A surface that mixes exposed aromatic and aliphatic side chains with charged ones poses a double chemical problem: a binder has to cover the nonpolar groups while leaving the charges either a partner or access to water. The site considered here was such a surface, on the REase associating with pPIWI RE domain-containing protein from an unclassified Nostoc.

Target sequence: MCSPWTPPENTKEVFRVNHGAAMYIVRPGLAELWLFDELTKLGLQPELWPGDDAYDLRVEVAGKVLAIDVKDARSAKQLARRLNTDTIPSEPSWNDAYFVLPPWRDSQHYRHALQVNLKPNVPVLWANDLLTRIKGDIAK

The starting design was a helical minibinder of 68 residues: SSEEEYERVKKELIEVLRKFLEKEKDHKDSVSYILARRVMNKLINEGTMDLGQMKFFLEYFEDLLRAQ

Backbone model:
Amino acid sequence: MCSPWTPPENTKEVFRVNHGAAMYIVRPGLAELWLFDELTKLGLQPELWPGDDAYDLRVEVAGKVLAIDVKDARSAKQLARRLNTDTIPSEPSWNDAYFVLPPWRDSQHYRHALQVNLKPNVPVLWANDLLTRIKGDIAK
Amino acid sequence: SSEEEYERVKKELIEVLRKFLEKEKDHKDSVSYILARRVMNKLINEGTMDLGQMKFFLEYFEDLLRAQ
């Protein structure tokens, strides 16, 4: 994991560019980090980028494992095209898996454009709907 | 104008992030701190955040500041 995040005993290994001037890092997107933070605040133990980055988050909620692949795109049409052919890998294993959209994309315009271009049965949730569902599951 | 709103929100967000980073400087390993640094970097060095993202994170970090 390349997050500069948890600086435990050693500074985390960061990505390196073969340049004499600087090293830069490919970091998790803002949506993944925000959702990780939200899940942690709920008392869960999310795992970021499980496996070899198979999907973005893995978390156990009420005895079931949830896989989350976060998608943040300005264009709902382009996102729908990608999601229509995309799948969430089956490993590491999970009980339920969703493509999750960040709240800053949630508007009537974006929802409509996504709905018109998205194939049926693509497992998509808005992050706040996911969080509401998780909170309900925890409270049981 | 929308350009004026963008710059106003950007300035507000930078100030809120600066306060949060100073307040939480002893918790640099927390995800909230890492997220704040990433947002600050995008605002200052990359200039790539859209207005919706900025408004969301402004509210988010304002809430975190109020909580502690």

All structures and outcomes here were computed by a predictive model, and real binding may differ.

In the starting model, the binder's second helix laid Val31, Leu35, Val39 and Lys42 along the target helix carrying Leu30, Leu33, Trp34, Phe36 and Asp37. In the following loop, binder Asp50 paired with target Arg74 and Arg105. The third helix brought Gln53, Phe56 and Phe57 against target Trp104, and Tyr60 against target Trp34. Each round tested one or two binder replacements, chosen by a script, on the running best.

Round 1 tested Gln53Val in the third helix, and predicted affinity was much lower. Glutamine had rested against target Trp104, whereas the valine variant could not be placed reliably on the target. Valine is shorter, lacks the amide and branches next to the backbone, so it may have been unable to reproduce glutamine's fit against the ring.

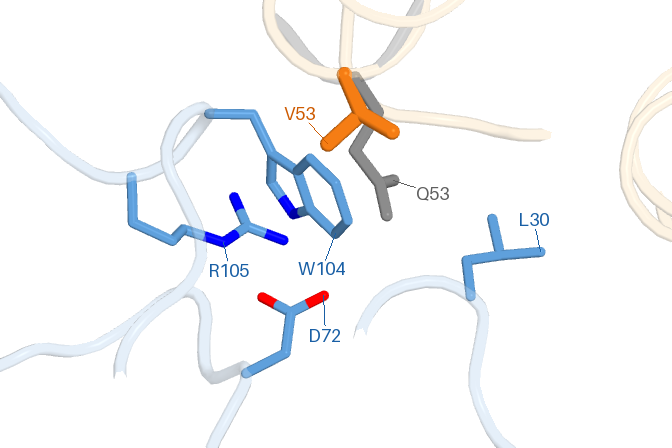
Gln53Val laid onto the earlier pose, with the old side chain in gray, the new one in orange, and target Leu30, Asp72, Trp104 and Arg105 in blue. Throughout, dashed lines are the polar contacts of just the one model drawn; the description keeps to bonds found in a majority of the models.

In round 2, the loop replacement Lys28Pro was predicted to be harmless but brought no gain. Neither residue made a persistent contact with the target. The binder shifted and its Ser32 lost a hydrogen bond to target Asp37, perhaps because proline restricted the nearby backbone. The starting design remained the running best.

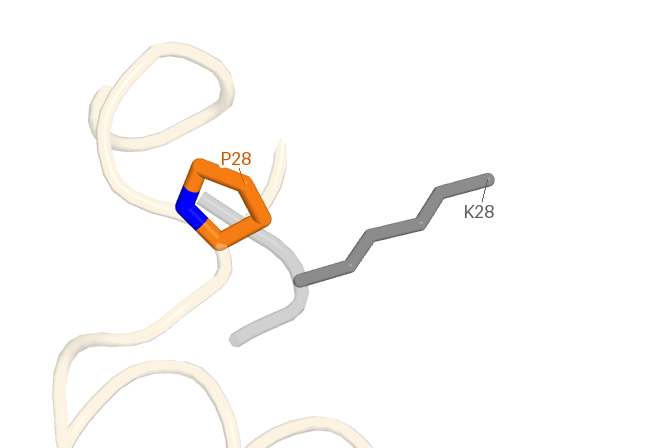
Lys28Pro, with no target residue near enough to be drawn.

Ile34Val, in the second helix, left predicted affinity about the same in round 3 and was not kept. Isoleucine had lain against target Pro4 and Trp5; with valine the binder moved, and this position met target Phe15. The replacement removed one carbon but preserved branching at the beta carbon, and one nonpolar contact apparently stood in for another.

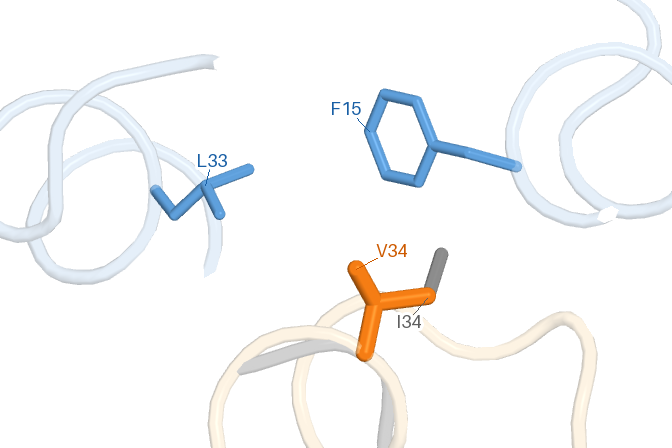
Ile34Val near target Phe15 and Leu33, with the old binder laid onto the new pose.

Round 4 introduced Ser32Thr in the second helix, which came out ahead in the prediction. Both residues formed a hydrogen bond to target Asp37, so the contacts alone did not explain the gain. Threonine retains a hydroxyl suited to a carboxylate, and its extra methyl may have held that hydroxyl in a useful orientation. This variant became the running best.

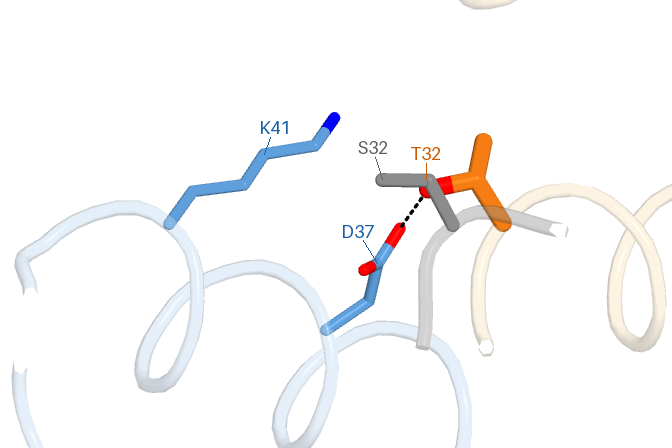
Ser32Thr beside target Asp37 and Lys41.

Round 5 combined Gly52Leu/Phe56Tyr in the third helix, a pair expected to reduce affinity greatly. Gly52 had only grazed target Trp104, while Phe56 had nestled among target Trp34, Pro103 and Trp104. No dependable arrangement emerged for the variant. Leucine's bulk or tyrosine's hydroxyl could have disturbed this nonpolar region, but their effects could not be separated.

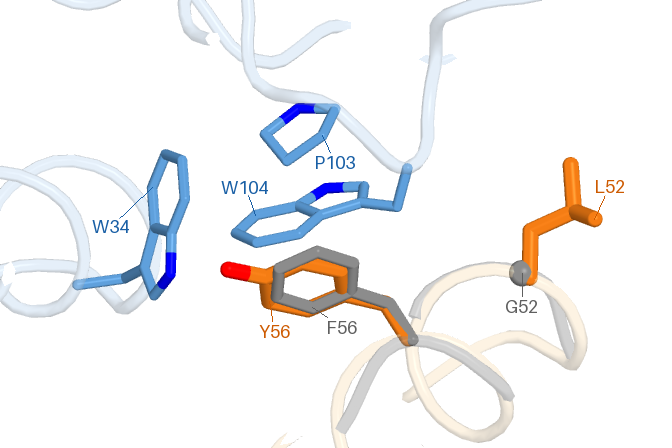
Gly52Leu/Phe56Tyr superimposed on the earlier pose, with target Trp34, Pro103 and Trp104.

The loop replacement Asp50Leu, in round 6, was predicted to be very harmful. In the running best, aspartate formed a salt bridge with target Arg105; with leucine, the binder's position became uncertain. The two side chains have similar branched shapes, which suggested that the negative charge was what suited this arginine-bearing part of the target.

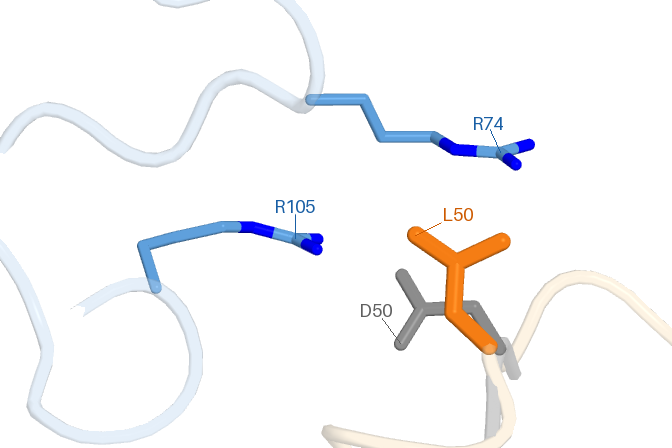
Asp50Leu on the earlier pose, beside target Arg74 and Arg105.

With Val39Phe in round 7, the design fell far behind in the prediction. Valine, on the second helix, had sat against target Leu30, and the variant had no convincing docked arrangement. Both side chains are hydrophobic, so size or shape was the likelier problem: a space that fits valine may not admit an aromatic ring.

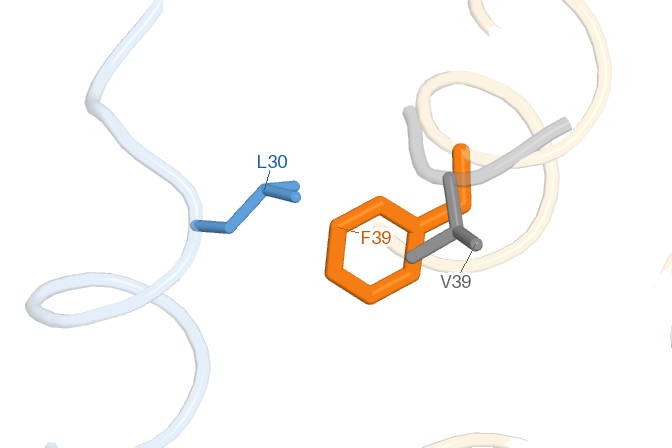
Val39Phe overlaid on the earlier pose next to target Leu30.

Round 8 tried Phe56Glu, and predicted affinity dropped sharply. The phenyl ring had contacted target Trp34, Pro103 and Trp104, and without it the model could not settle on a complex. Glutamate probably both sacrificed ring packing and put a charge among nonpolar groups, where shedding its water would be costly.

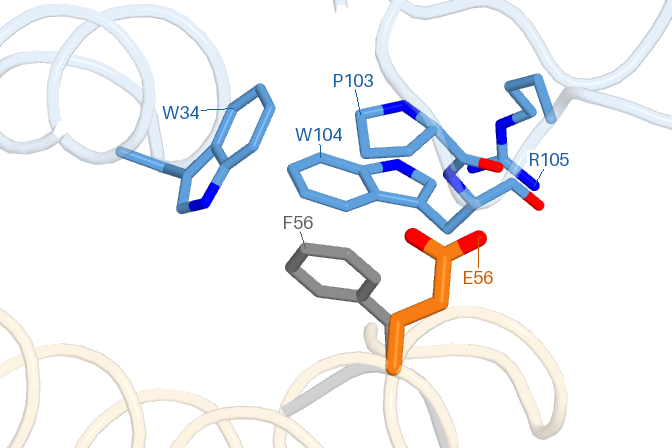
Phe56Glu on the earlier pose, among target Trp34, Pro103, Trp104 and Arg105.

In round 9, Val31Ile near the start of the second helix was expected to enhance affinity. Isoleucine kept valine's contacts with target Leu33, Phe36 and Asp37 and also reached target Tyr24. Binder Ile34 gained contact with Tyr24 too, although binder Tyr60 lost its hydrogen bond to target Asp37. The added carbon plausibly filled spare room, outweighing that loss. The running best now carried Val31Ile/Ser32Thr.

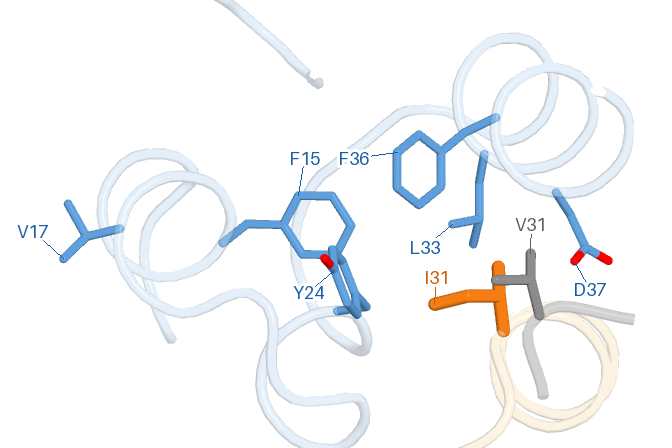
Val31Ile with target Phe15, Val17, Tyr24, Leu33, Phe36 and Asp37.

Round 10 paired Leu35Val/Gln53Phe and gave a much lower predicted affinity. Leu35 on the second helix had leaned on target Leu33 and Trp34, and Gln53 on target Trp104; the variant's contacts could not be assigned with confidence. Valine may have left a gap, or phenylalanine may have crowded the tryptophan, but neither replacement was tested alone.

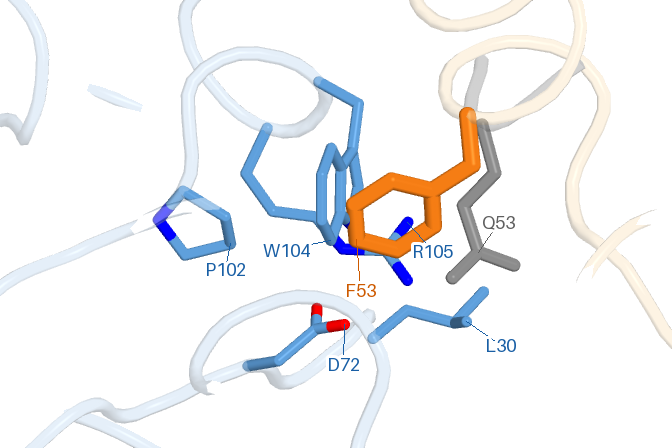
Gln53Phe laid onto the earlier pose near target Leu30, Asp72, Pro102, Trp104 and Arg105.

Ile34Leu followed in round 11 and was predicted to be strongly harmful. Isoleucine had been in contact with target Tyr24, while its isomer yielded no trustworthy placement. Since valine had been tolerated here, albeit in an earlier design, the position may have preferred beta branching. Equal size and similar hydrophobicity did not make two residues interchangeable.

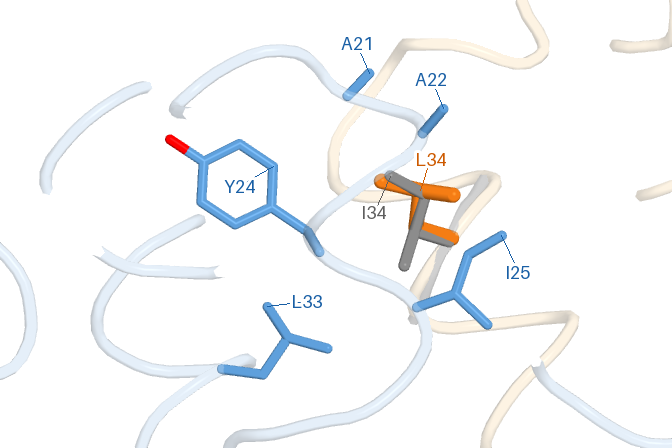
Ile34Leu on the earlier pose, with target Ala21, Ala22, Tyr24, Ile25 and Leu33.

Round 12 made the second-helix replacement Arg37Ala, which came out far behind in the prediction. Arginine had only brushed target Ile25, and alanine made similarly faint contact with target Trp5, while binder Ile34 lost its packing against target Tyr24. These modest changes did not fully explain so large an effect. The positive charge may have contributed through longer-range attraction to acidic target residues.

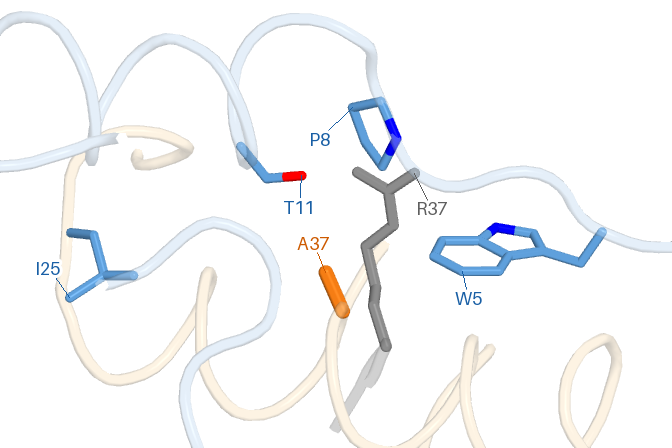
Arg37Ala with target Trp5, Pro8, Thr11 and Ile25.

In round 13, the loop replacement Asp29Phe was expected to reduce affinity markedly. Aspartate had no lasting target contact, and phenylalanine just skimmed target Asp52. The binder moved, however, separating its Ile34 from target Tyr24 and breaking a salt bridge between its Asp50 and target Arg74. The damage therefore seemed to be indirect, arising at other parts of the interface.

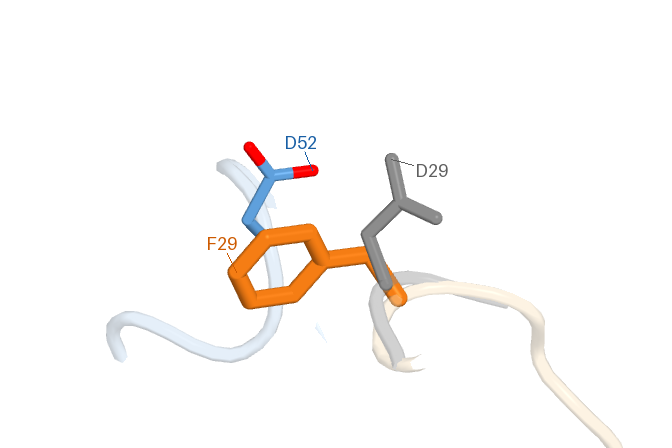
Asp29Phe near target Asp52, with the old binder superimposed on the new pose.

Round 14 examined Gln53Asp, for which predicted affinity was far lower. Glutamine's contact with target Trp104 gave way to a poorly defined complex. Aspartate is shorter and charged, and might have been repelled by nearby target Asp72. Taken with the valine result, and less directly the phenylalanine one, this suggested a need for glutamine's slender, neutral reach.

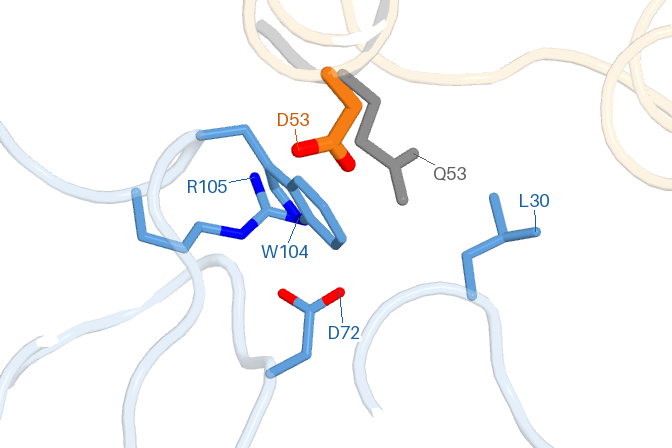
Gln53Asp overlaid on the earlier pose, with target Leu30, Asp72, Trp104 and Arg105.

Thr48Tyr, in the loop between the second and third helices, was predicted to be highly harmful in round 15. Threonine lay at the edge of contact with target Arg74, to which its backbone had hydrogen-bonded in the starting design. The tyrosine variant found no reliable position. So light a contact offered little explanation, though a large ring might have distorted the loop that also held binder Asp50.

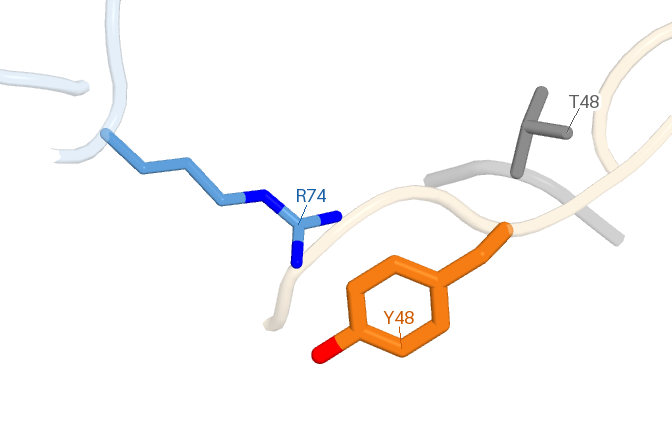
Thr48Tyr on the earlier pose beside target Arg74.

Round 16 brought Val16Ala/Gly52Pro, and the pair was predicted to be helpful. Position 16, in the first helix, had no regular target contact with either side chain. At the start of the third helix, proline packed against target Trp104, which glycine had scarcely reached, and binder Ile34 exchanged target Tyr24 for Phe15. Proline often suits a helix's first turn and stacks well on aromatic rings, but the gain could not be assigned to either replacement alone. Both entered the running best.

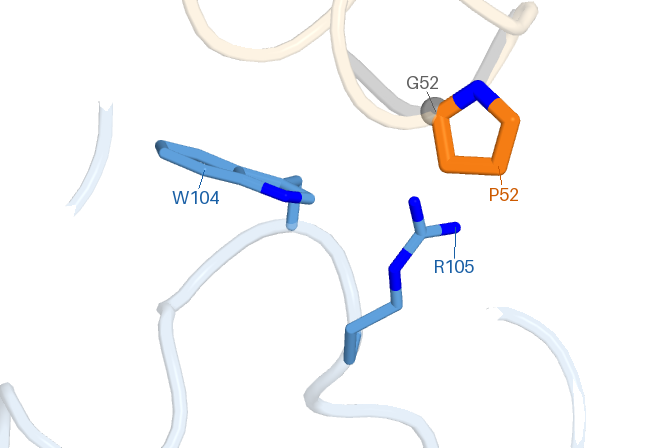
Gly52Pro beside target Trp104 and Arg105.

In round 17, Phe57Leu in the third helix lowered predicted affinity by a large margin. Phenylalanine had spanned target Leu30 and Trp104, whereas leucine kept only a glancing contact with Leu30. The binder shifted, and its Tyr60 regained the hydrogen bond to target Asp37. That bond evidently could not make up for the reach and flat surface of the ring.

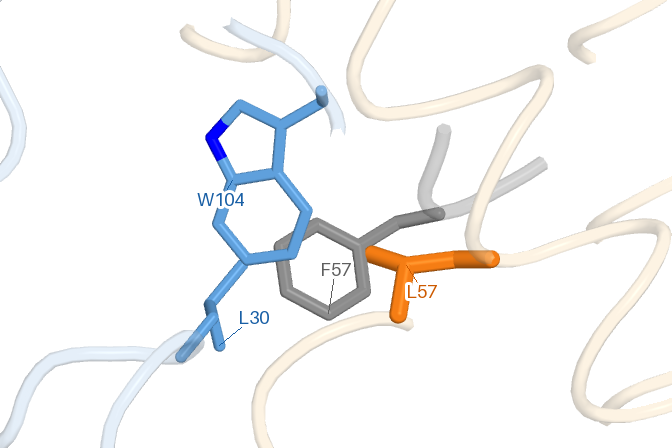
Phe57Leu with target Leu30 and Trp104.

Round 18 tested Glu59Lys, also in the third helix, which came out about level in the prediction and was not kept. Neither side chain engaged the target consistently, which probably explained why reversing the charge mattered so little. The binder did move, and its Ile34 lost contact with target Phe15.

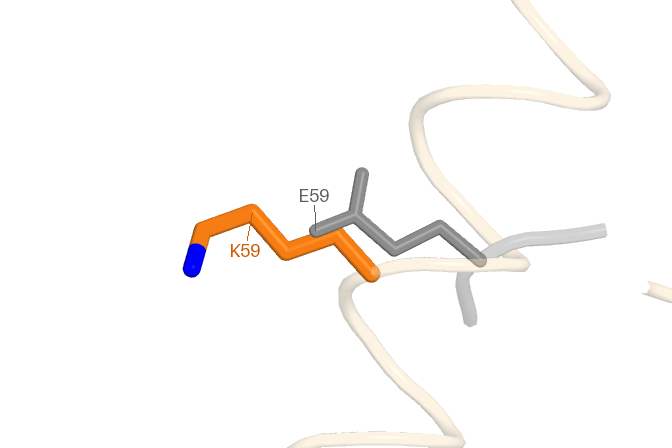
Glu59Lys, with no target residue close enough to appear.

The overall best was thus the design from round 16, carrying Val16Ala/Val31Ile/Ser32Thr/Gly52Pro. Its predicted affinity was much higher than that of the starting design, and its interface was modelled with confidence.

Final sequence: SSEEEYERVKKELIEALRKFLEKEKDHKDSITYILARRVMNKLINEGTMDLPQMKFFLEYFEDLLRAQ

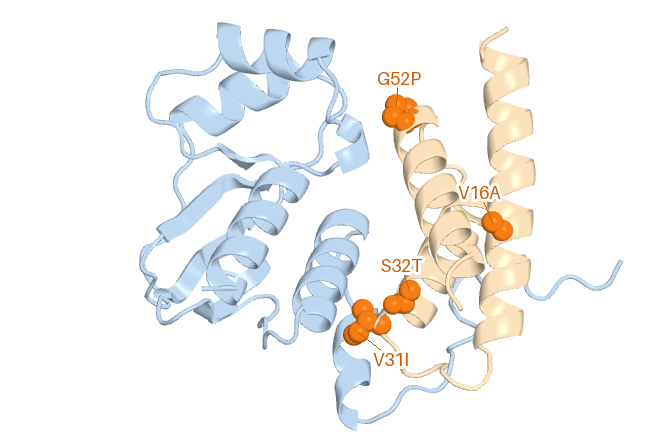
The whole final complex, with the target in pale blue, the binder in pale orange and the side chains of Val16Ala/Val31Ile/Ser32Thr/Gly52Pro as orange spheres.

Against this target, the predictions favored a closely fitted nonpolar center. On the binder's third helix, that meant aromatic rings at 56 and 57 to cover target Leu30, Trp34, Pro103 and Trp104, with glutamine at 53 and, in the company of Ala16, proline at 52 against Trp104. On the second helix, it meant aliphatic side chains of particular shapes: isoleucine at 31, a beta-branched residue at 34 and compact valine at 39, with Leu35 retained against target Leu33 and Trp34.

Around that center, the predictions favored polar partners for the target's charges: threonine at binder position 32 for target Asp37, aspartate at 50 for target Arg74 and Arg105, and arginine at 37, which paired with target Glu13 in the final model. Binder Tyr60 hydrogen-bonded to target Glu38 and Lys41, and binder Arg38 to the backbone of target Pro28, though neither was tested by replacement. The binder changes to avoid, according to the predictions, were large rings at 29, 39 and 48, acidic side chains at 53 and 56, smaller ones at 53 and 57, leucine at 34, and loss of the charged side chains at 37 and 50.